The target is a toxin from Hyphomicrobiales, possibly one domain of it: MAPASGTYAIAPEALRDLETIWTYGAEIWSVDQADRYLDELVLAFDRVGRTPTLFRECLEFTPPVRIYPFSSHLIVYIGVGGEVTILRVLGGGQDWQAILRAID

The starting binder is a nanobody, numbered sequentially along its chain: EVQLQASGGGLVQAGGSLRLSCAASGSVKVFILAAWYRQSPGKERELVAKSHRGLTRYADSVKGRFTISNDAAKNTVDLQMNSLKPEDTAVYYCNAIFLLDDSPTGIWRGVWGQGTQVTVSS

Predicted complex (target, then binder):
């Protein structure tokens, strides 16, 4: 059984991050471009869902998280016990270290 | 454990129709995104149809022939395929992001289904 292959959980905060990203992209560029970027993000989630250890743990956070730099964003996830949870999708220009330390 | 089970593939003559169905294990409260992809041997997986926020998008090669729908009450993401061509031969995969009725933390799930083979003979 390979139930975790291509499967992942999305925390409420990460879902809000995605909707914000989509809404911004739709306003600034187009609905079509925002939607295509969402496709890419979902495929990136699938990638770490298939291989949870693809990126190293950042031990400076509690609990440790893994960070996948993707385009202009950082996909923040954990992969405990083979189960991946997408915690946040943060802009690279945000103070993401402070954000992650405030949200344990 | 949440799964998507794809079904409805098979062998069909050109010009025929098939309906693919992808069922979620568990009662789905809402689908936020539903998609079908396909992959032919030696090629990369490509988007066929997608539904997000009530908007649908189709690959140019299937516009007017394929229709995607999702039904949270039936826990399915369906793809109606009409006027099938040999070029549509591929393994079809479903993908969805959804919230289950019994999710105590409000955690969403992103899941890919197992592929179902569609073969269109000339």
């Amino acid at each position: 059984m390979a139930p975790a292959s291509g499967t992942y959980a999305i925390a409420p905060e990460a879902l809000r991050d995605l909707e914000t990203i989509w809404t911004y992209g739709a306003e600034i560029w187009s609905v079509d471009q925002a939607d295509r970027y969402l496709d890419e993000l979902v495929l990136a989630f699938d990638r770490v869902g298939r291989t949870p250890t693809l990126f190293r743990e950042c031990l400076e956070f509690t609990p440790p998280v893994r960070i996948y730099p993707f385009s202009s964003h950082l996909i923040v996830y954990i992969g405990v016990g083979g189960e991946v949870t997408i915690l946040r999708v943060l802009g690279g220009g945000q103070d993401w270290q402070a954000i992650l330390r405030a949200i344990d | 454990e949440v799964q998507l089970q794809a079904s409805g593939g098979g062998l069909v003559q050109a010009g025929g129709s098939l309906r693919l169905s992808c069922a979620a294990s568990g009662s789905v409260k809402v689908f936020i995104l539903a998609a079908w992809y396909r992959q032919s041997p030696g090629k990369e997986r490509e988007l066929v149809a997608k539904s997000h926020r009530g908007l649908t998008r189709y690959a140019d090669s299937v516009k007017g022939r394929f229709t995607i729908s999702n039904d949270a009450a039936k826990n399915t993401v369906d793809l109606q395929m009409n006027s099938l061509k040999p070029e549509d031969t591929a393994v079809y995969y479903c993908n969805a992001i959804f919230l289950l009725d019994d999710s105590p933390t409000g955690i969403w799930r992103g899941v890919w289904g197992q592929g179902t083979q569609v073969t269109v003979s000339s």

All structures and binding outcomes here are computed predictions, not measurements.

Problem: With Arg53Phe, Thr105His, Gly106Ser and Gly110Leu, would you call the starting nanobody a stronger or weaker binder?

Solution: Much weaker, by prediction, with no reliable pose. Phenylalanine cannot keep CDR2 Arg53's salt bridge to target Glu19, and CDR3 Gly110 had a backbone hydrogen bond to target Tyr8. Either change could matter. The starting design remains the incumbent.

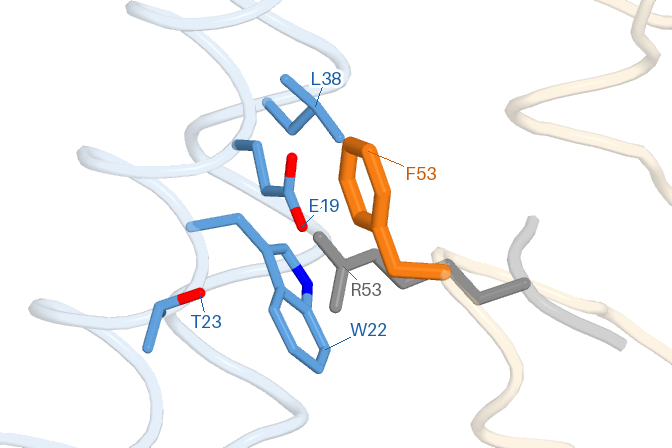
Arg53Phe beside target Glu19 and Trp22, with the old side chain gray, the new one orange and target residues blue. The close-ups each come from a single predicted structure, whose polar contacts are dashed; the description keeps to bonds found in a majority of the models.

Problem: Would Gly110Ile alone strengthen the binder's grip?

Solution: No, the predicted grip weakens greatly, and placement becomes uncertain. Glycine's backbone pairs with that of target Tyr8, so a bulky side chain here, whether isoleucine or leucine, probably crowds the pairing.

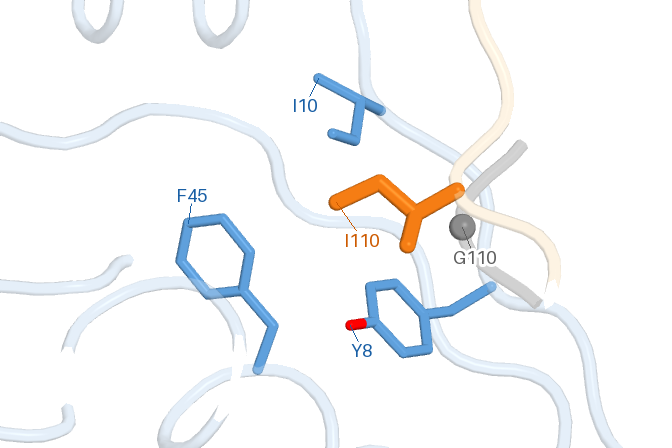
Gly110Ile with target Tyr8, Ile10 and Phe45.

Problem: What consequence do Leu55Gly, Arg57Tyr, Gly106His and Ile107Val have for binding?

Solution: Predicted binding becomes much weaker, without a dependable pose. Binder residues 55 and 106 only grazed the target, while Ile107 lay against target Ala9. Losing CDR2 Arg57's salt bridges to target Asp35 and Asp39 is a plausible cause, though not isolated.

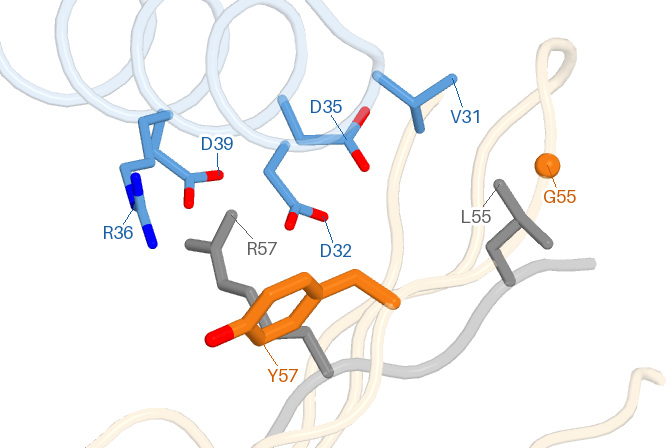
Arg57Tyr and Leu55Gly near target Val31, Asp35 and Asp39.

Problem: Do Ile32Glu, Arg57Glu, Ile97Val and Thr105Ser make a stronger or weaker binder?

Solution: Weaker, in the model. The binder shifts: Glu32 now hydrogen-bonds to target Thr85, Glu57 meets Val80, Val97 meets Pro63 and Ile78, and Ser105 forms a backbone hydrogen bond with Arg16. In the old pose, the new glutamates would face target Glu19, Asp35 and Asp39, so repulsion may drive the move.

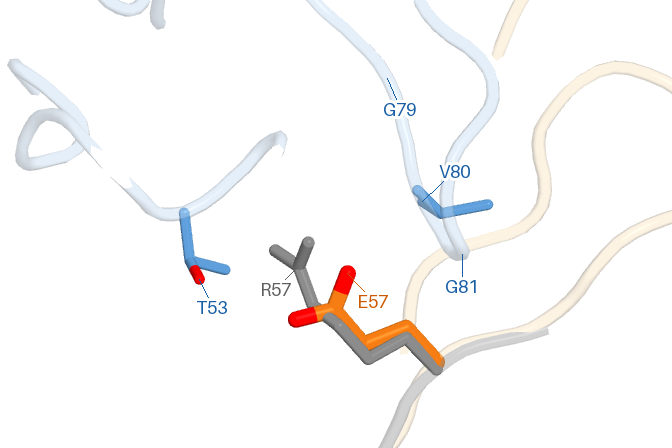
Arg57Glu near target Thr53 and Val80, with the old binder laid onto the new pose.

Problem: Would Leu33Ile, Leu55Ile, Ile107Val and Val111Phe tighten the grip?

Solution: No, the computed grip weakens. Binder residues 33 and 107 still rest on target Leu38 and Ala9, residue 55 loses a faint touch, and Phe111 settles against target Thr7. These contacts do not explain the decline.

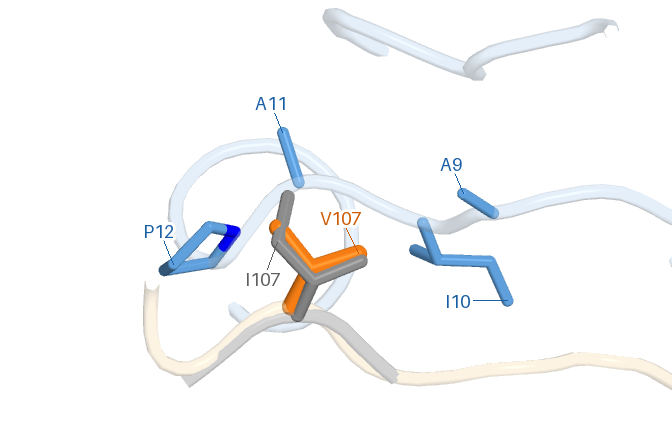
Ile107Val beside target Ala9, Ile10 and Pro12.

Problem: How do Leu55Ile, Arg57Glu, Ile107Leu and Val111Ile affect binding?

Solution: Predicted binding becomes far weaker, and no pose is trustworthy. Three edits merely exchange hydrophobic side chains. The likelier culprit is Arg57Glu, which puts a negative charge where the binder paired with target Asp35 and Asp39.

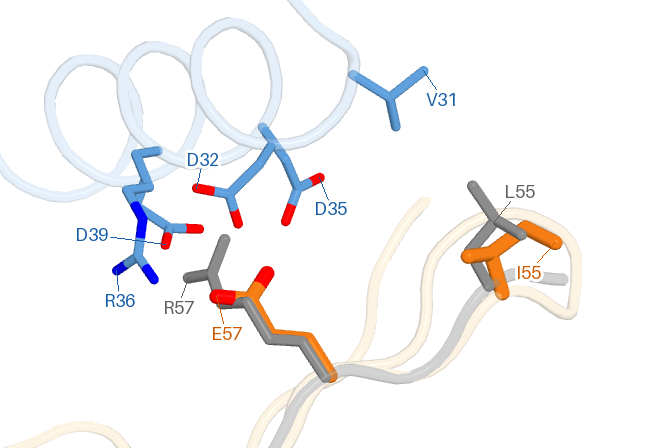
Arg57Glu and Leu55Ile near target Val31, Asp35 and Asp39, with the candidate laid onto the incumbent's pose.

Problem: Would you call the Asn95Pro candidate stronger or weaker?

Solution: Much weaker, as modelled, with no convincing placement. Binder Asn95 only brushed target Val42, so lost contact explains little. Proline lacks a backbone NH and may distort the strand leading into CDR3.

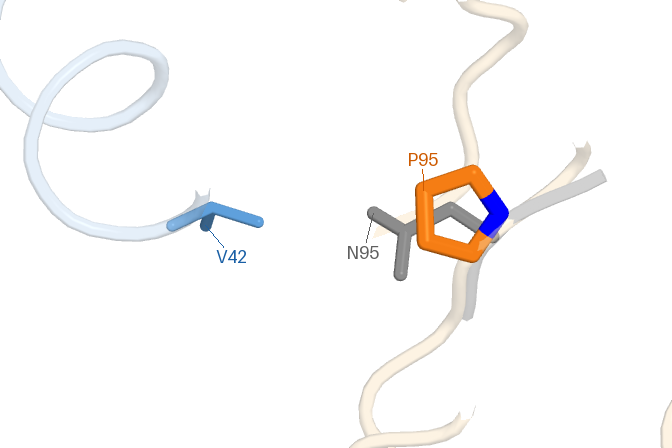
Asn95Pro near target Val42.

Problem: Would Lys50Tyr, Arg53Tyr, Arg57Gln and Asn95Met strengthen the grip?

Solution: No, it is predicted to weaken sharply, leaving the pose unresolved. Binder Lys50 and Arg57 formed salt bridges with target Asp35 and Asp39, and Arg53 with Glu19. Neutralizing all three probably spoils the match to this acidic surface.

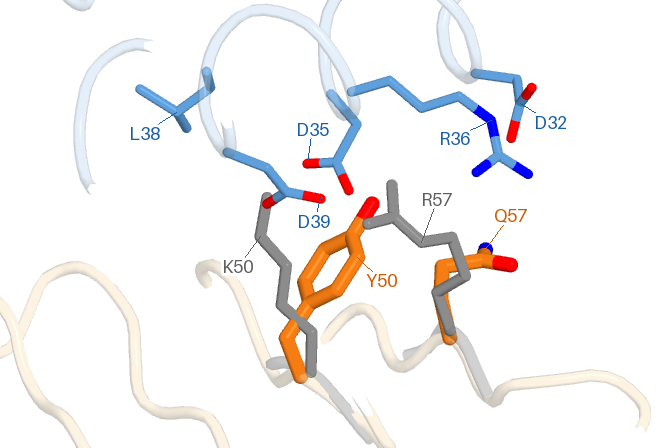
Lys50Tyr and Arg57Gln near target Asp35 and Asp39, with the candidate laid onto the incumbent's pose.

Problem: What does Arg109Tyr do to binding?

Solution: Predicted binding becomes much stronger. The CDR3 arginine scarcely reached target Tyr8 and Ala9, whereas tyrosine lies against Ala9. Binder Val2 also gains a backbone hydrogen bond to target Thr7, and His52 gains contact with target Glu19. The ring may help seat CDR3 along the target strand. This candidate becomes the incumbent.

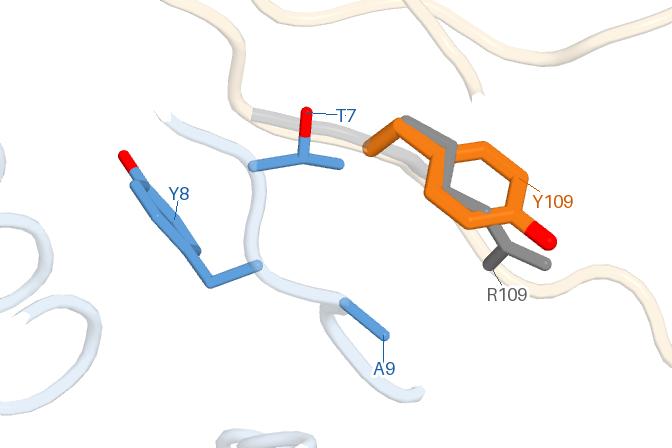
Arg109Tyr beside target Thr7, Tyr8 and Ala9.

Problem: Does Trp108Phe give a stronger or weaker binder?

Solution: Weaker, by prediction. This CDR3 residue keeps its backbone bond to target Ile10 and its contact with Leu15. Elsewhere contacts are reshuffled, with binder Ile32 and His52 both losing their packing on target Glu19. The larger ring may hold the interface in better register.

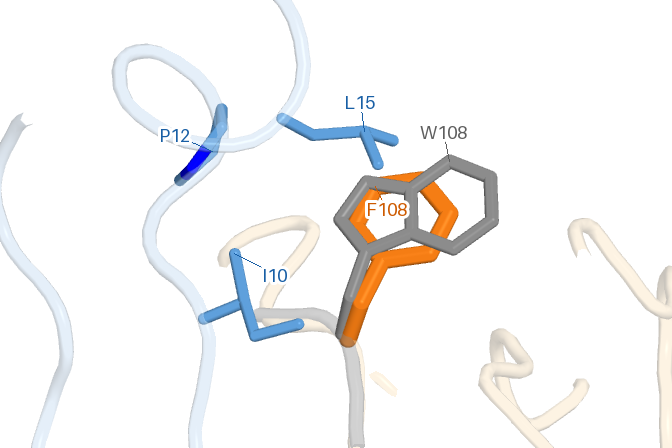
Trp108Phe with target Ile10, Pro12 and Leu15.

Problem: Would His52Tyr, Arg57Lys, Ile97Asn and Tyr109Arg improve the grip?

Solution: No, the modelled grip is far weaker and the pose unreliable. The candidate undoes the beneficial tyrosine at 109, alters His52's fit against target Glu19, Trp22 and Leu38, and puts a polar group where Ile97 met target Ile10 and Val42. Their separate costs are unknown.

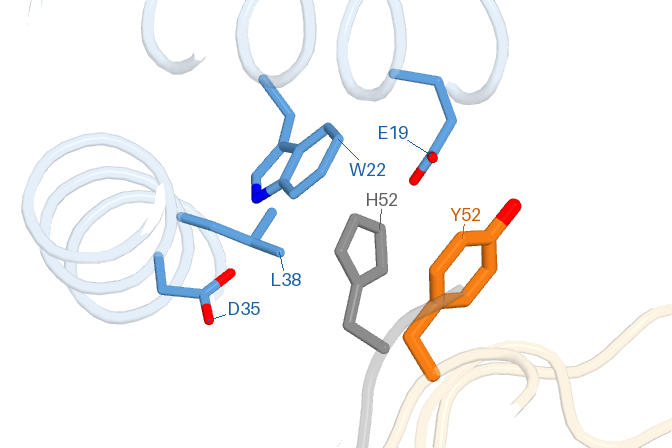
His52Tyr near target Glu19, Trp22 and Leu38, with the candidate laid onto the incumbent's pose.

Problem: What consequence does Ile32Val have for binding?

Solution: Essentially none; predicted binding is about the same. The shorter CDR1 side chain leaves target Glu19 and just grazes Leu15, suggesting that isoleucine contributed little there. The incumbent keeps Ile32.

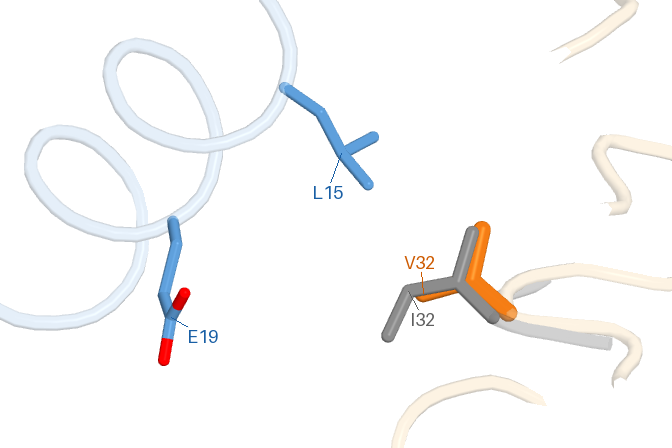
Ile32Val with target Leu15 and Glu19.

Problem: With Tyr109Gln, is the binder stronger or weaker?

Solution: Far weaker in prediction, with no settled pose. Binder Tyr109 rested on target Ala9. Glutamine, like the original arginine, is flexible and polar, and may cover that small nonpolar patch less well than a ring.

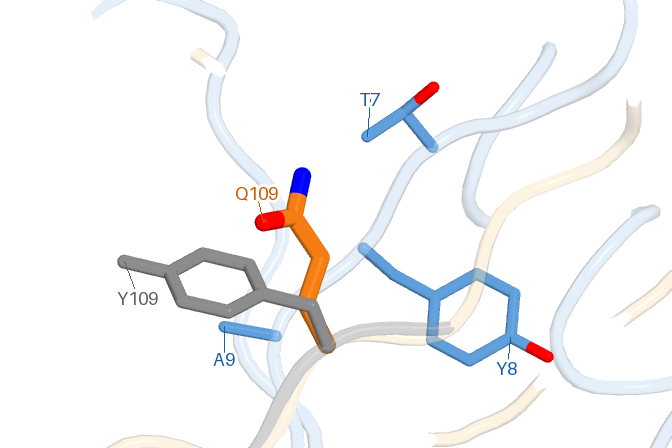
Tyr109Gln beside target Thr7, Tyr8 and Ala9.

Problem: Would Ile32Trp, His52Phe, Leu55Glu and Thr56Ser strengthen the grip?

Solution: Yes, they strengthen predicted binding. Where Ile32 packed only against target Glu19, Trp32 spans Leu15, Leu18, Glu19 and Leu38 and hydrogen-bonds to Glu19. Binder Phe52 keeps target Trp22 and Leu38 but gives up histidine's hydrogen bond to Glu19, and Arg53 loses its salt bridge there. Binder Glu55 and Ser56 make no lasting contact. Fuller coverage of the hydrophobic patch may explain the gain, but no edit is isolated. All four carry forward in the new incumbent.

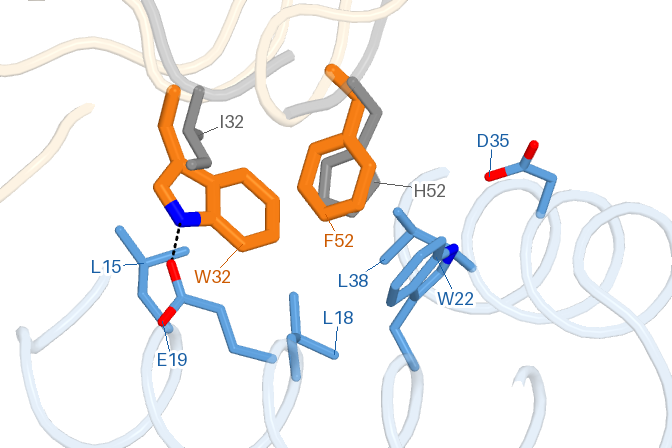
His52Phe and Ile32Trp with target Leu15, Leu18, Glu19, Trp22 and Leu38.

Problem: What follows for binding from Leu33Tyr, Phe52Leu, Ile97Leu and Trp108Phe?

Solution: Computed binding becomes much weaker. Binder Tyr33 trades packing on target Leu38 for a hydrogen bond to Asp39, which loses its salt bridge with binder Arg57. On the target, Leu52 no longer reaches Trp22, Leu97 misses Leu15 and Val42, and Phe108 misses Pro12. Thinner hydrophobic packing probably contributes.

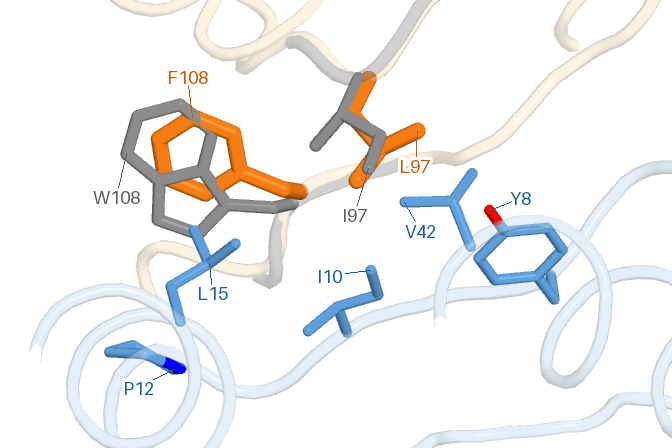
Trp108Phe and Ile97Leu with target Ile10, Pro12, Leu15 and Val42.

Problem: Would you call a candidate with Leu33Val, Arg57Lys, Tyr109Ile and Gly110Pro stronger or weaker?

Solution: Much weaker, as predicted, and not reliably placed. Lys57 preserves the charge facing target Asp35 and Asp39, but Val33 offers less reach toward target Leu38, and position 109 loses its ring. Proline at 110 may also disrupt backbone pairing with target Tyr8.

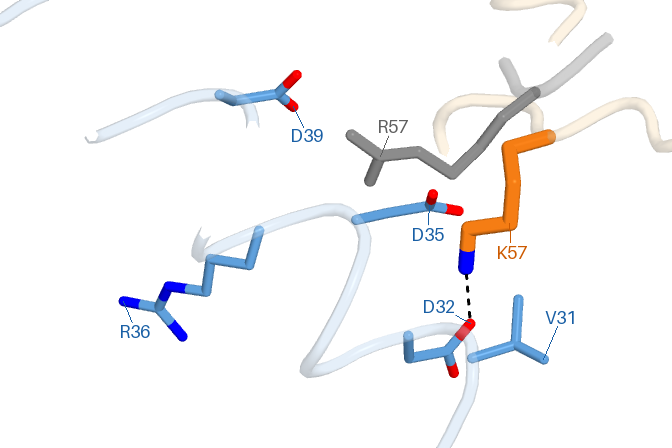
Arg57Lys near target Asp35, Arg36 and Asp39.

Problem: Would Lys50Ser, Phe52Tyr, Trp108Ile and Tyr109Phe strengthen the grip?

Solution: No, the predicted grip weakens greatly, and the pose is in doubt. Serine cannot replace Lys50's salt bridges to target Asp35 and Asp39, and isoleucine offers less surface than Trp108 laid on target Ile10, Pro12 and Leu15. Either could contribute, as could the hydroxyl added at 52 or removed at 109.

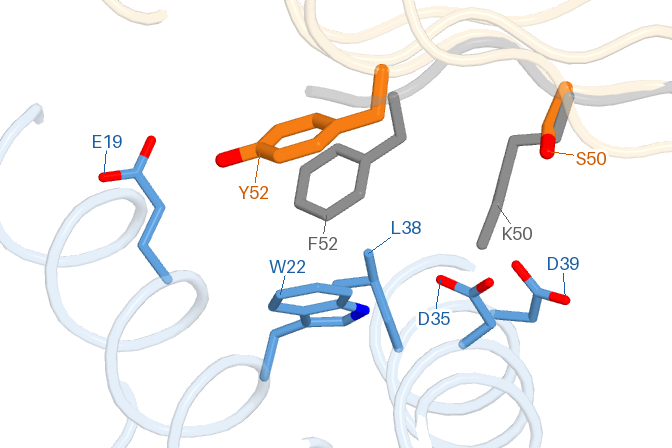
Phe52Tyr and Lys50Ser near target Trp22, Asp35, Leu38 and Asp39, with the candidate laid onto the incumbent's pose.

The best design carries Ile32Trp, His52Phe, Leu55Glu, Thr56Ser and Arg109Tyr, and is predicted to bind far better than the start, with a confidently modelled interface: EVQLQASGGGLVQAGGSLRLSCAASGSVKVFWLAAWYRQSPGKERELVAKSFRGESRYADSVKGRFTISNDAAKNTVDLQMNSLKPEDTAVYYCNAIFLLDDSPTGIWYGVWGQGTQVTVSS

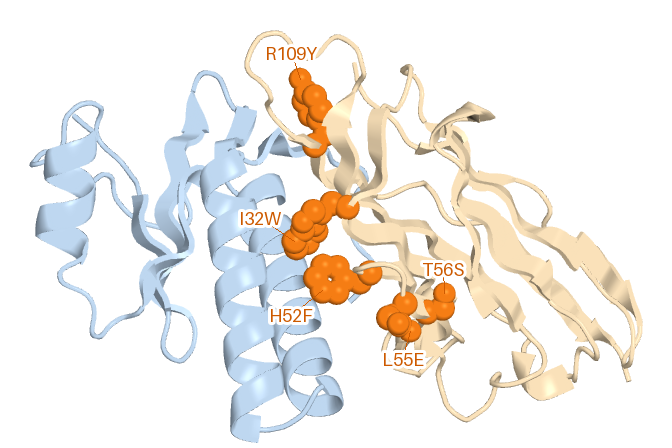
The final complex, with the target pale blue, the binder pale orange and side chains that differ from the start as orange spheres.

The predictions favor a binder that pairs its backbone with the target's Gly6, Tyr8 and Ile10, through binder Trp112, Gly110 and Trp108. They prefer glycine at 110, tryptophan at 108 and tyrosine at 109, although that tyrosine touches the target only lightly in the final model, so its benefit may be indirect.

On the target's helices, they favor large nonpolar side chains over Leu15, Leu18, Trp22, Leu38 and Val42, supplied by binder Trp32, Leu33, Phe52 and Ile97, with binder Trp112 covering target Leu43. Binder Lys50 and Arg57 provide positive charge opposite target Asp35 and Asp39. The evidence for these helix-facing choices comes mostly from combined edits.

The predictions argue against acidic or neutral replacements at binder positions 50 and 57, bulk at 110, proline at 95, a smaller ring at 108 and glutamine at 109.